Biochemist: The target is a Flavobacteriaceae protein, or possibly one domain of it, annotated as "cAMP-binding proteins-catabolite gene activator and regulatory subunit of cAMP-dependent protein kinases".

Target sequence: MGDPNFDFFKSKFHVSKDTYKILQSLALKRKLKSGEVLIKQGEKSKKIAFLVSGLMRAYSTLESGKQITKNIFRPISFVGGFSSIIKDKPSHLCYEALVDALVFEVNFDEFSKICNTNIEVSNLYNRILEYVFIMYEKKQLATMALNGTERYLLLKK

Starting minibinder: PFDFDSVDTSGFSDSQKRVFEIAKRLMQAAEKNGGELLSSEDNLKMSEEDFFFWEQLYKLWAHNQ

In silico complex, binder last:
């Protein structure tokens, strides 16, 4: 079966093997241990991670020390503070592994530079953005329905 | 700890009931011995909507730790 990561990218983004290899050449394979932080809250980071195994979360820590989980990431997905990266601002959240995880990490500035000179990589970026937007929209709609369910679960006590 | 048995699941869809049972099994096991919070097998069977429901259950469970 070869490369399940390529199978995902081909299926979702219709990418050629040659274009996929360009992305692969930028990627750094990282194994993260449970509790290991990929991006710290307050850090300026250009990291985008492609999560292929394990689970990760994004959370903020309140002044009280309480941690508020905002998002959970499962395979196969993209992990990182995209708006902070685009705006060149510190991350609002910490991104950490909840269990042992495997990611492929890309520096967004390096990726973006290739987009400027390679239309196939730029098209891949557009398709990834469309995918992420659709997933964000699905989450918004599901979260609205689940807020009713969450209230129901809490009030049942 | 969060009491999964106190939850009235009568209004859940069939997929929500399946996700609830997965979350109950794995999160209760994690309280006792650690381990996976979501297995690869279970993950492959979850739609995006199933996973968002699982995520809400995770938040409730984690809040009550």
């Amino acid at each position: 079966m070869g490369d399940p990561n390529f199978d995902f990218f081909k299926s979702k983004f219709h990418v050629s093997k040659d274009t996929y290899k360009i992305l692969q050449s930028l990627a750094l394979k990282r194994k993260l241990k449970s509790g290991e932080v990929l991006i710290k809250q307050g850090e300026k980071s250009k990291k985008i991670a492609f999560l292929v195994s394990g689970l990760m979360r994004a959370y903020s820590t309140l002044e009280s020390g309480k941690q508020i989980t905002k998002n959970i990431f499962r395979p196969i997905s993209f992990v990182g503070g995209f708006s902070s990266i685009i705006k060149d601002k510190p991350s609002h959240l910490c991104y950490e592994a909840l269990v042992d995880a495997l990611v492929f990490e890309v520096n967004f500035d390096e990726f973006s530079k290739i987009c400027n000179t390679n239309i196939e990589v730029s098209n891949l970026y557009n398709r990834i953005l469309e995918y992420v937007f659709i997933m964000y929209e699905k989450k918004q709609l599901a979260t609205m329905a689940l807020n009713g369910t969450e209230r129901y679960l809490l009030l049942k006590k | 700890p969060f009491d999964f048995d106190s939850v009235d699941t009568s209004g859940f869809s069939d997929s929500q009931k399946r996700v609830f049972e997965i979350a109950k099994r794995l999160m209760q096991a994690a309280e006792k011995n650690g381990g996976e919070l979501l297995s690869s097998e279970d993950n492959l069977k979850m739609s995006e909507e199933d996973f968002f429901f699982w995520e809400q259950l995770y938040k409730l469970w984690a809040h009550n730790q």

All structures and binding outcomes here are predicted rather than measured.

Round 1 changes the binder's F to I at position 52 and K to L at 59, both in helix 3. F52 rests against target K138, K139 and A142, and K59 hydrogen-bonds to target K70's backbone. Claim: this variant binds better than the start. Agree or disagree?

Structural biologist: Disagree; predicted binding is worse, so the start remains the current lead. I52 loses A142, while L59 touches target T69 and K70 without the hydrogen bond. Either loss could be responsible.

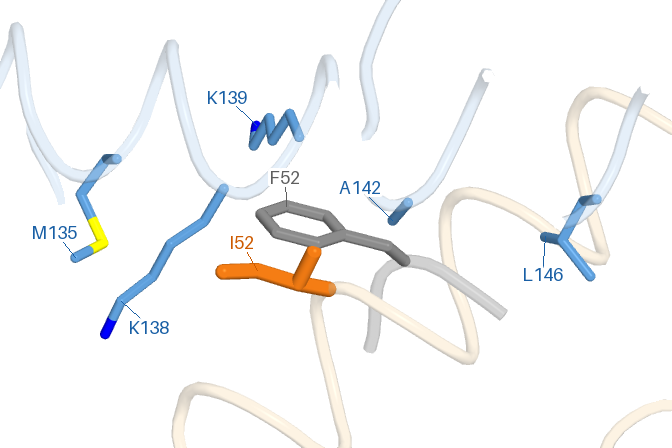
F to I at position 52 beside target K138, K139 and A142, with the old side chain gray, the new one orange and target residues blue. The close-ups each come from a single predicted structure, whose polar contacts are dashed; the discussion ignores those that don't recur across predictions.

Biochemist: Binder F51 lies against target I72 and R74. Would F to E at position 51 tighten or loosen the grip?

Structural biologist: Loosen it greatly, with no reliable binding arrangement predicted. A carboxylate probably cannot replace a ring covering isoleucine and the hydrocarbon part of arginine.

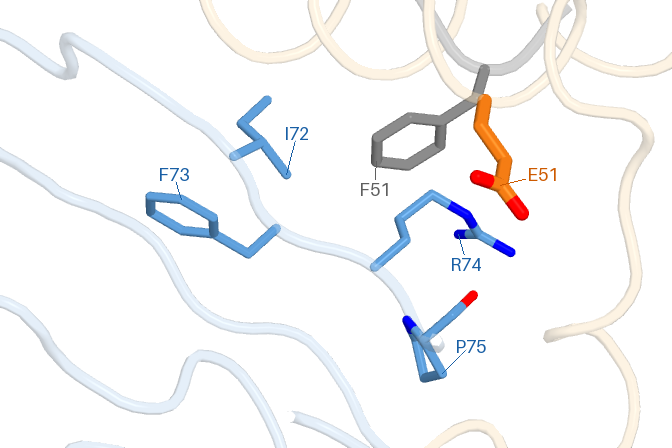
F to E at position 51, near target I72 and R74.

Biochemist: Binder Y58 contacts target I72 and L98. With Y to T at position 58, does the binder hold more firmly?

Structural biologist: No, far less firmly in the prediction, which cannot place it with confidence. Threonine is probably too short to span those hydrophobic residues.

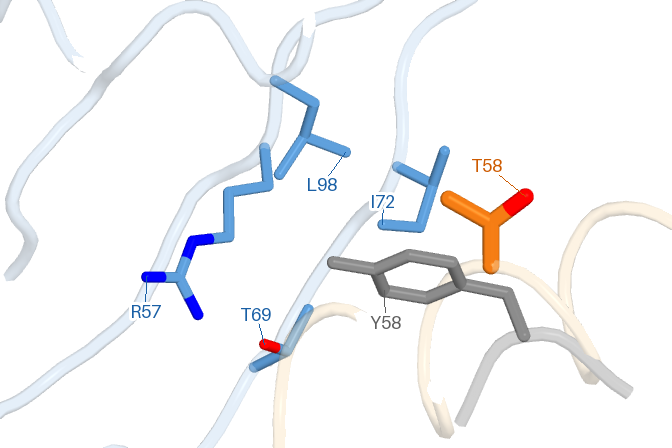
Y to T at position 58, near target I72 and L98.

Biochemist: Round 4 combines N to I at position 43, E to W at 49 and F to Y at 51. Besides F51's packing, this involves N43, in helix 2, which hydrogen-bonds to target R74 and P75, and E49, which grazes target K138. I propose it binds better. Do you agree?

Structural biologist: No, it is predicted to bind far worse, with no dependable placement. Lost side-chain hydrogen bonds, tryptophan's bulk or the added hydroxyl could each contribute.

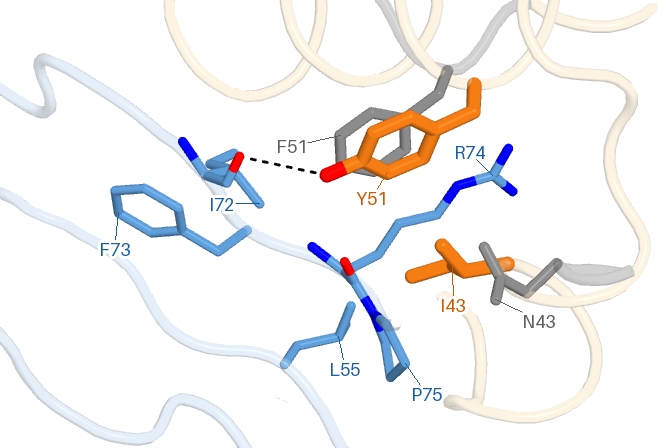
N to I at position 43 and F to Y at 51, near target I72, R74 and P75.

Biochemist: Take F to S at position 51, F to Y at 52 and E to Q at 55. Both rings contact the target, and E55 bonds to its I72 backbone and forms a salt bridge with its K139. Tighter or looser?

Structural biologist: Much looser, and the modelled position is uncertain. Removing a ring and a charge plausibly costs both packing and the salt bridge, though the effects cannot be separated.

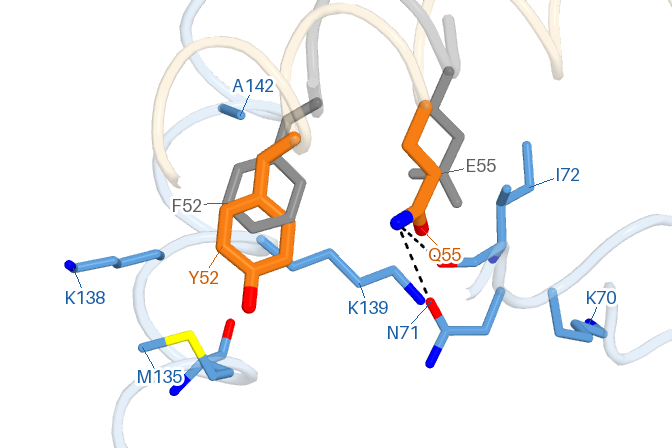
F to Y at position 52 and E to Q at 55, near target I72 and K139.

Biochemist: Round 6 has L to I at position 37, F to D at 51 and W to L at 54. Loop residue L37 touches target L98, while F51 and W54 share target I72. Is the hold firmer?

Structural biologist: No, it is predicted to be far weaker, without a convincing complex. Stripping two aromatics from I72 and putting a charge nearby is a likely cause.

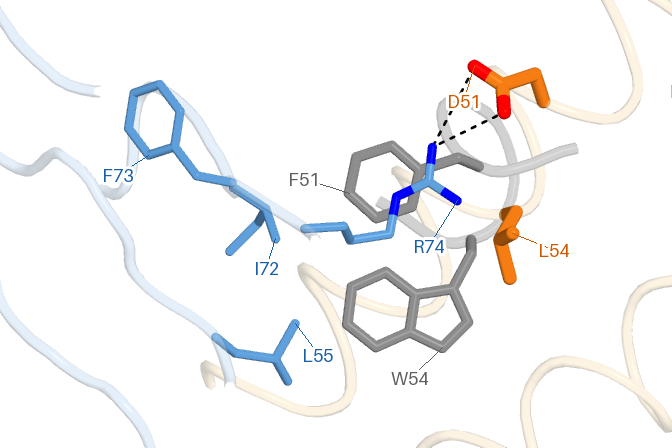
F to D at position 51 and W to L at 54, near target L55, I72 and R74.

Biochemist: Consider S to E at position 6 and H to N at 63. Loop residue S6 only brushes target K156 and K157, as H63 does target K66. Claim: this beats the current lead, still the start.

Structural biologist: Agreed; predicted binding improves, and both edits carry forward. N63 nestles against target I68 and T69 and hydrogen-bonds with K66 and T69's backbone, while E6 merely skims K157. A small amide suits a strand's exposed backbone, so N63 may matter more, but neither edit is tested alone.

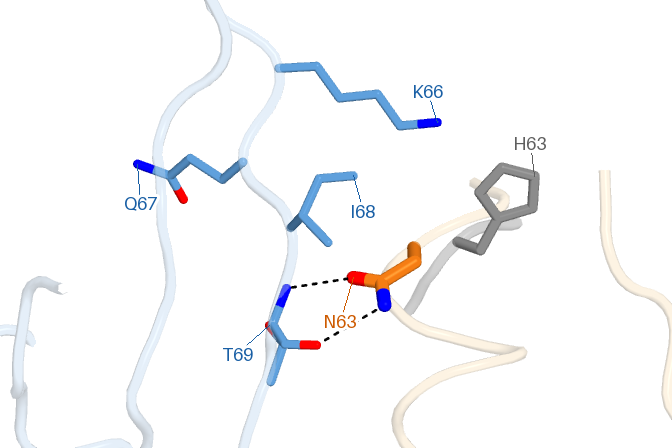
H to N at position 63, beside target K66, I68 and T69.

Biochemist: Round 8 makes V to Y at position 7, F to D at 51 and N to H at 63. V7 has no stable partner, F51 covers target I72 and R74, and N63 holds that strand. Does the grip tighten or loosen?

Structural biologist: It loosens sharply in the prediction, leaving no trustworthy arrangement. The start docks with H63, so I suspect aspartate 51 more, without excluding tyrosine 7.

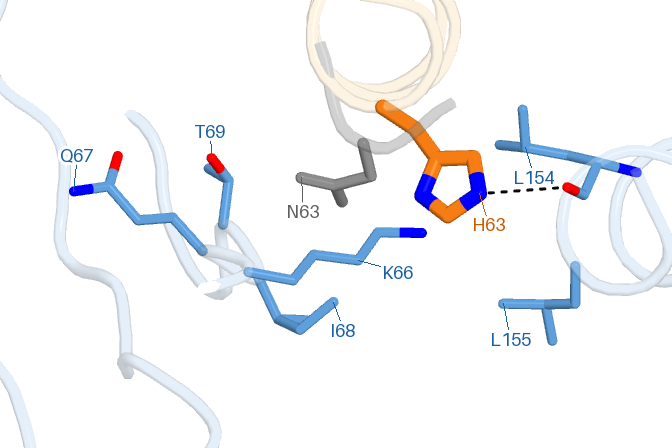
N to H at position 63, near target K66, T69 and L154.

Biochemist: What about F to Y at position 51, against target I72 and R74, plus L to R at 60, which lacks a consistent contact in the current lead? Does that hold more firmly?

Structural biologist: No, the computed hold is far weaker, and the binder shifts. Y51 hydrogen-bonds to I72's backbone in place of packing on that residue. R60 gains a salt bridge to target E150 and a hydrogen bond to N147. These polar links apparently fail to compensate for the disturbed fit.

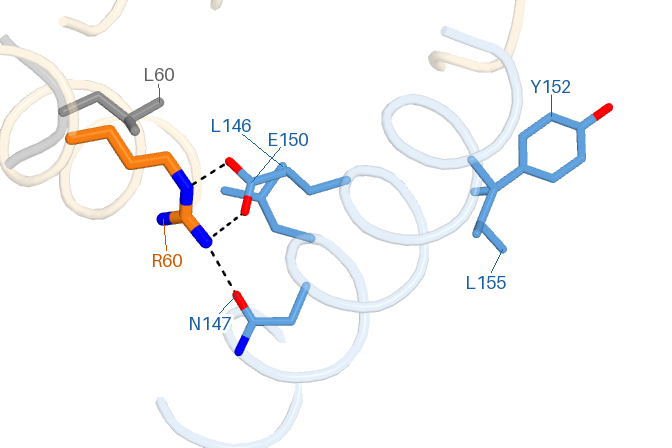
L to R at position 60, near target L146, N147 and E150.

Biochemist: Round 10 is Q to E at position 56 and L to E at 60. Q56 leans on target L146, while L60 has no regular partner. Would you agree this binds better?

Structural biologist: I disagree; the prediction is about equal, so the current lead stays. E56 trades L146 for a salt bridge with target R151, perhaps an even exchange, and E60 hardly reaches the target.

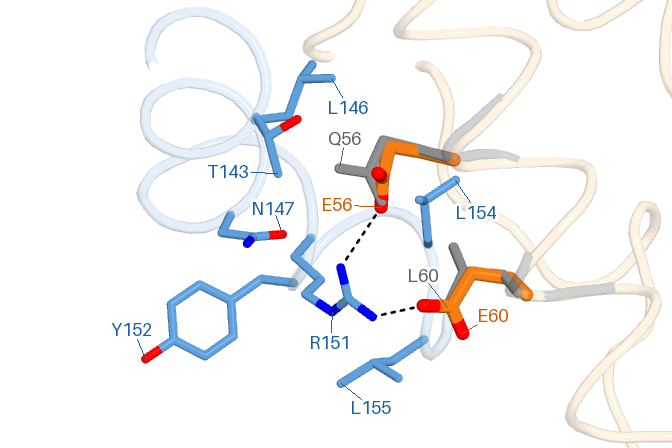
Q to E at position 56 and L to E at 60, near target L146, R151 and L154.

Biochemist: Now E to A at position 6, M to R at 46 and N to E at 63. E6 skims target K157, loop residue M46 bonds through its backbone to target R74, and N63 holds target K66, I68 and T69. Tighter or looser?

Structural biologist: Far looser, with no clear docking predicted. Glutamate lacks asparagine's side-chain hydrogen-bond donor, and arginine may repel R74; either could matter.

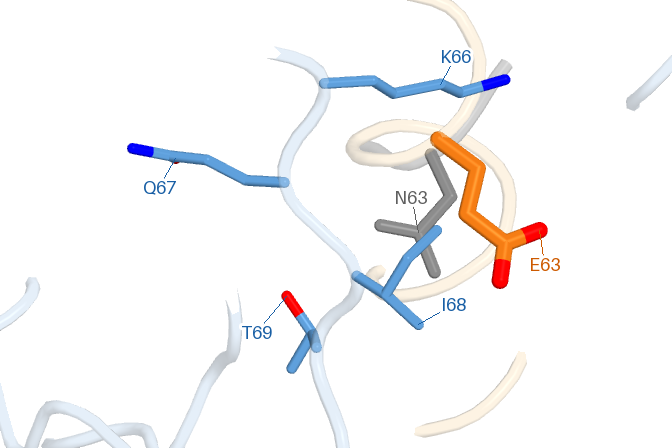
N to E at position 63, beside target K66, I68 and T69.

Biochemist: Binder S40 sits in a loop without lasting target contact. Does S to A at position 40 give a firmer hold?

Structural biologist: No, the predicted hold is about as firm, and serine stays. Alanine finds no steady partner either, which probably explains it.

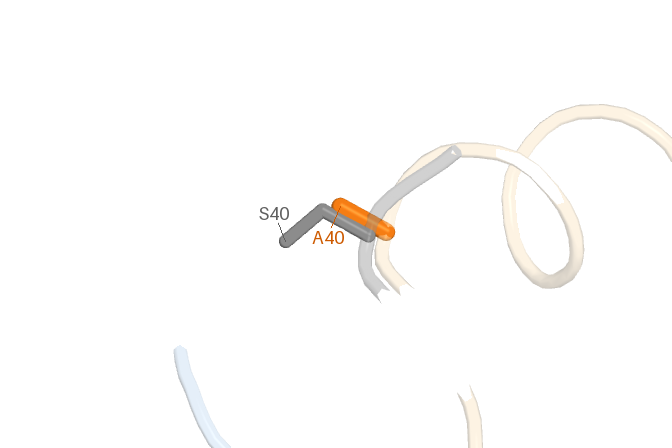
S to A at position 40, with no target residue close enough to draw.

Biochemist: Round 13 brings G to K at position 11, N to V at 43 and E to D at 48. G11 has no persistent contact, N43 bonds to target R74, and E48 touches target M135 and pairs with K138. Claim: this is a better binder.

Structural biologist: Agreed, as predicted, and it becomes the current lead. D48 forms salt bridges with both R74 and K138. V43 keeps the backbone bond to R74, binder L44 adds another, and K11 stays unengaged. The shorter acid may fit better between the positive charges, though no edit is isolated.

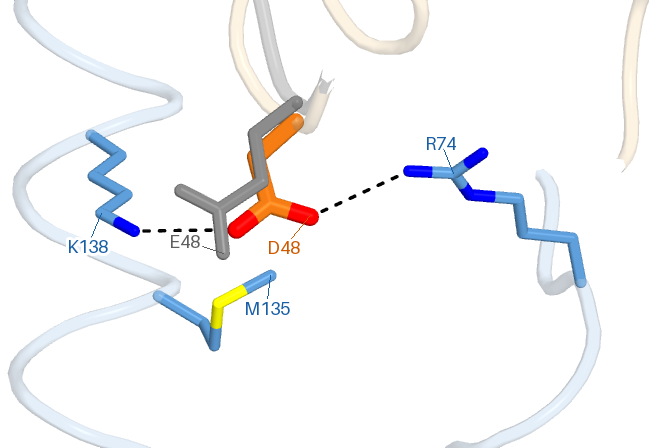
E to D at position 48, among target R74, M135 and K138.

Biochemist: In this lead, F51 still covers target I72 and R74. Would F to E at position 51 tighten or loosen the grip here?

Structural biologist: Loosen it severely, with no credible complex predicted. Even beside an arginine, this position seems to need nonpolar packing more than negative charge.

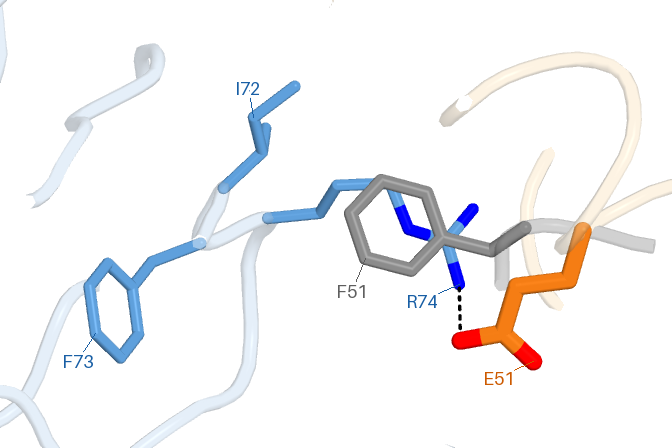
F to E at position 51, beside target I72, F73 and R74.

Biochemist: Binder loop residue V7 now touches target L153. With V to L at position 7, does the binder hold more firmly?

Structural biologist: No, less firmly by prediction. Leucine keeps L153 and adds target T149, while binder F12 moves from T149 to target L146. The contacts don't clearly explain the decline.

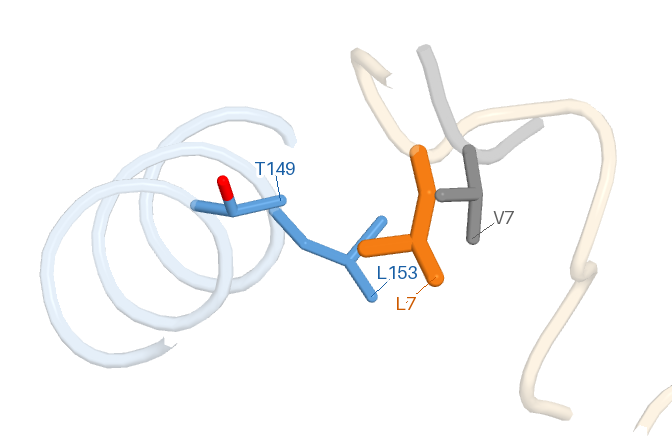
V to L at position 7, near target T149 and L153.

Biochemist: Round 16 pairs D to K at position 48 with F to V at 53. D48 bridges target R74 and K138, and F53 meets target L146. Suppose I claim better binding?

Structural biologist: I disagree; predicted binding is far worse, and the placement unreliable. Lysine probably repels both positive partners, and valine may fall short of L146.

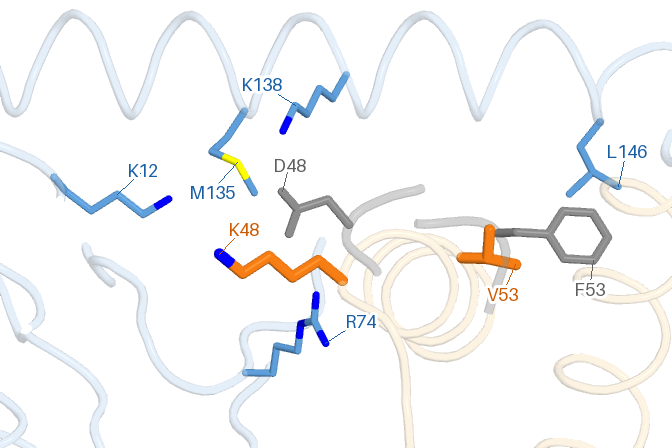
D to K at position 48 and F to V at 53, overlaid on the earlier design's pose, near target R74, K138 and L146.

Biochemist: Try F to Y at position 51, F to I at 52 and L to R at 57. F51 covers target I72 and R74, F52 meets target M135, K138 and K139, and L57 grazes target L146. Tighter or looser?

Structural biologist: Much looser, with no settled arrangement predicted. Every variant replacing F51 fares far worse, making tyrosine a suspect, although the other edits may contribute.

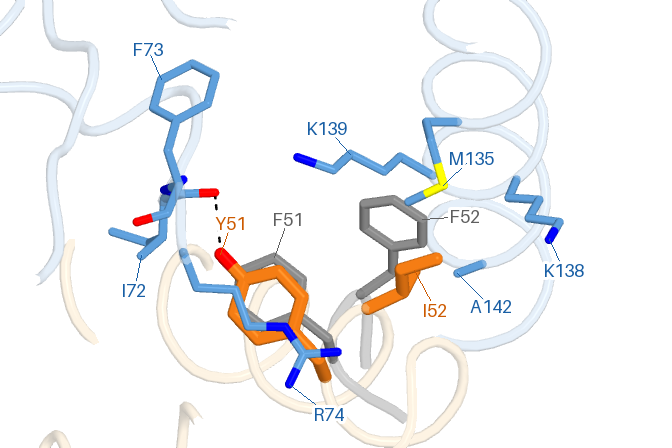
F to I at position 52 and F to Y at 51, near target I72, R74, K138 and K139.

Biochemist: Does F to L at position 52 alone, replacing that ring against target M135, K138 and K139, give a firmer hold?

Structural biologist: Yes, the predicted hold is firmer, and the edit is kept. L52 sits against target K139 and A142, and binder S40 gains target V99. Leucine may fit this helix face better than the ring does. Isoleucine branches closer to the backbone, but appears here only alongside other edits, so its own effect is unknown.

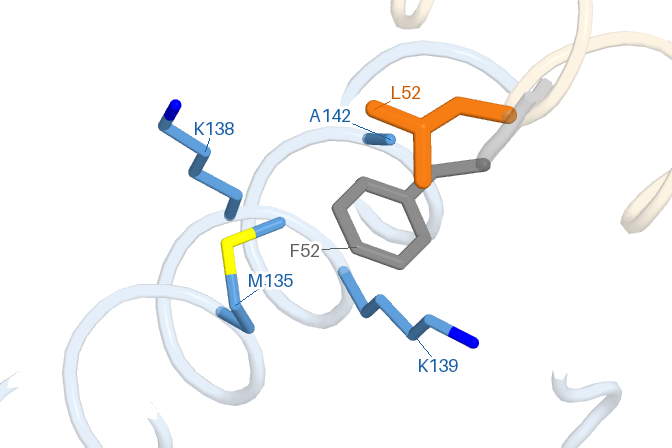
F to L at position 52, beside target M135, K138, K139 and A142.

Biochemist: Which design ranks best overall?

Structural biologist: That one, predicted to bind far better than the start. It carries E6, K11, V43, D48, L52 and N63.

Its sequence: PFDFDEVDTSKFSDSQKRVFEIAKRLMQAAEKNGGELLSSEDVLKMSDEDFLFWEQLYKLWANNQ

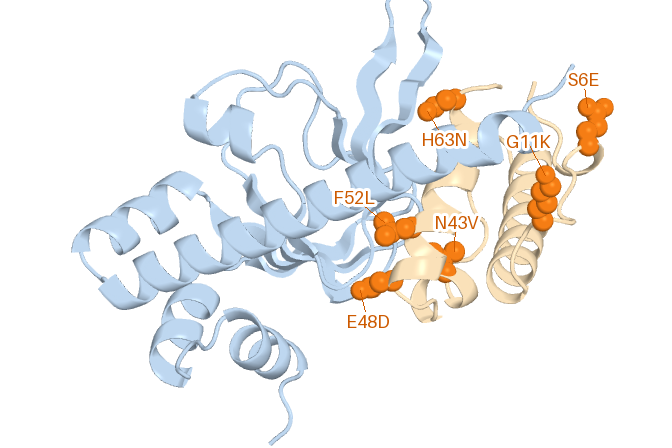
The whole final complex, target pale blue and binder pale orange, with side chains that differ from the start as orange spheres.

Biochemist: What does this target want from a binder?

Structural biologist: The predictions favor an interface carried by helix 3, with phenylalanine at 51 and tyrosine at 58 around target I72, and leucine at 52 against target K139 and A142. Single edits support all three.

Less directly, they favor acids at 48 and 55 facing target R74 and K139, a small amide at 63 along target K66 to T69, and hydrophobic packing from 53 onto target L146. The binder's backbone at 43, 44, 46 and 47 also holds target R74.

They argue against replacing F51, even with tyrosine, shrinking Y58 to threonine or enlarging V7. Positive charge at 46 or 48 and glutamate at 63 also look unfavorable, though that evidence comes from combined edits.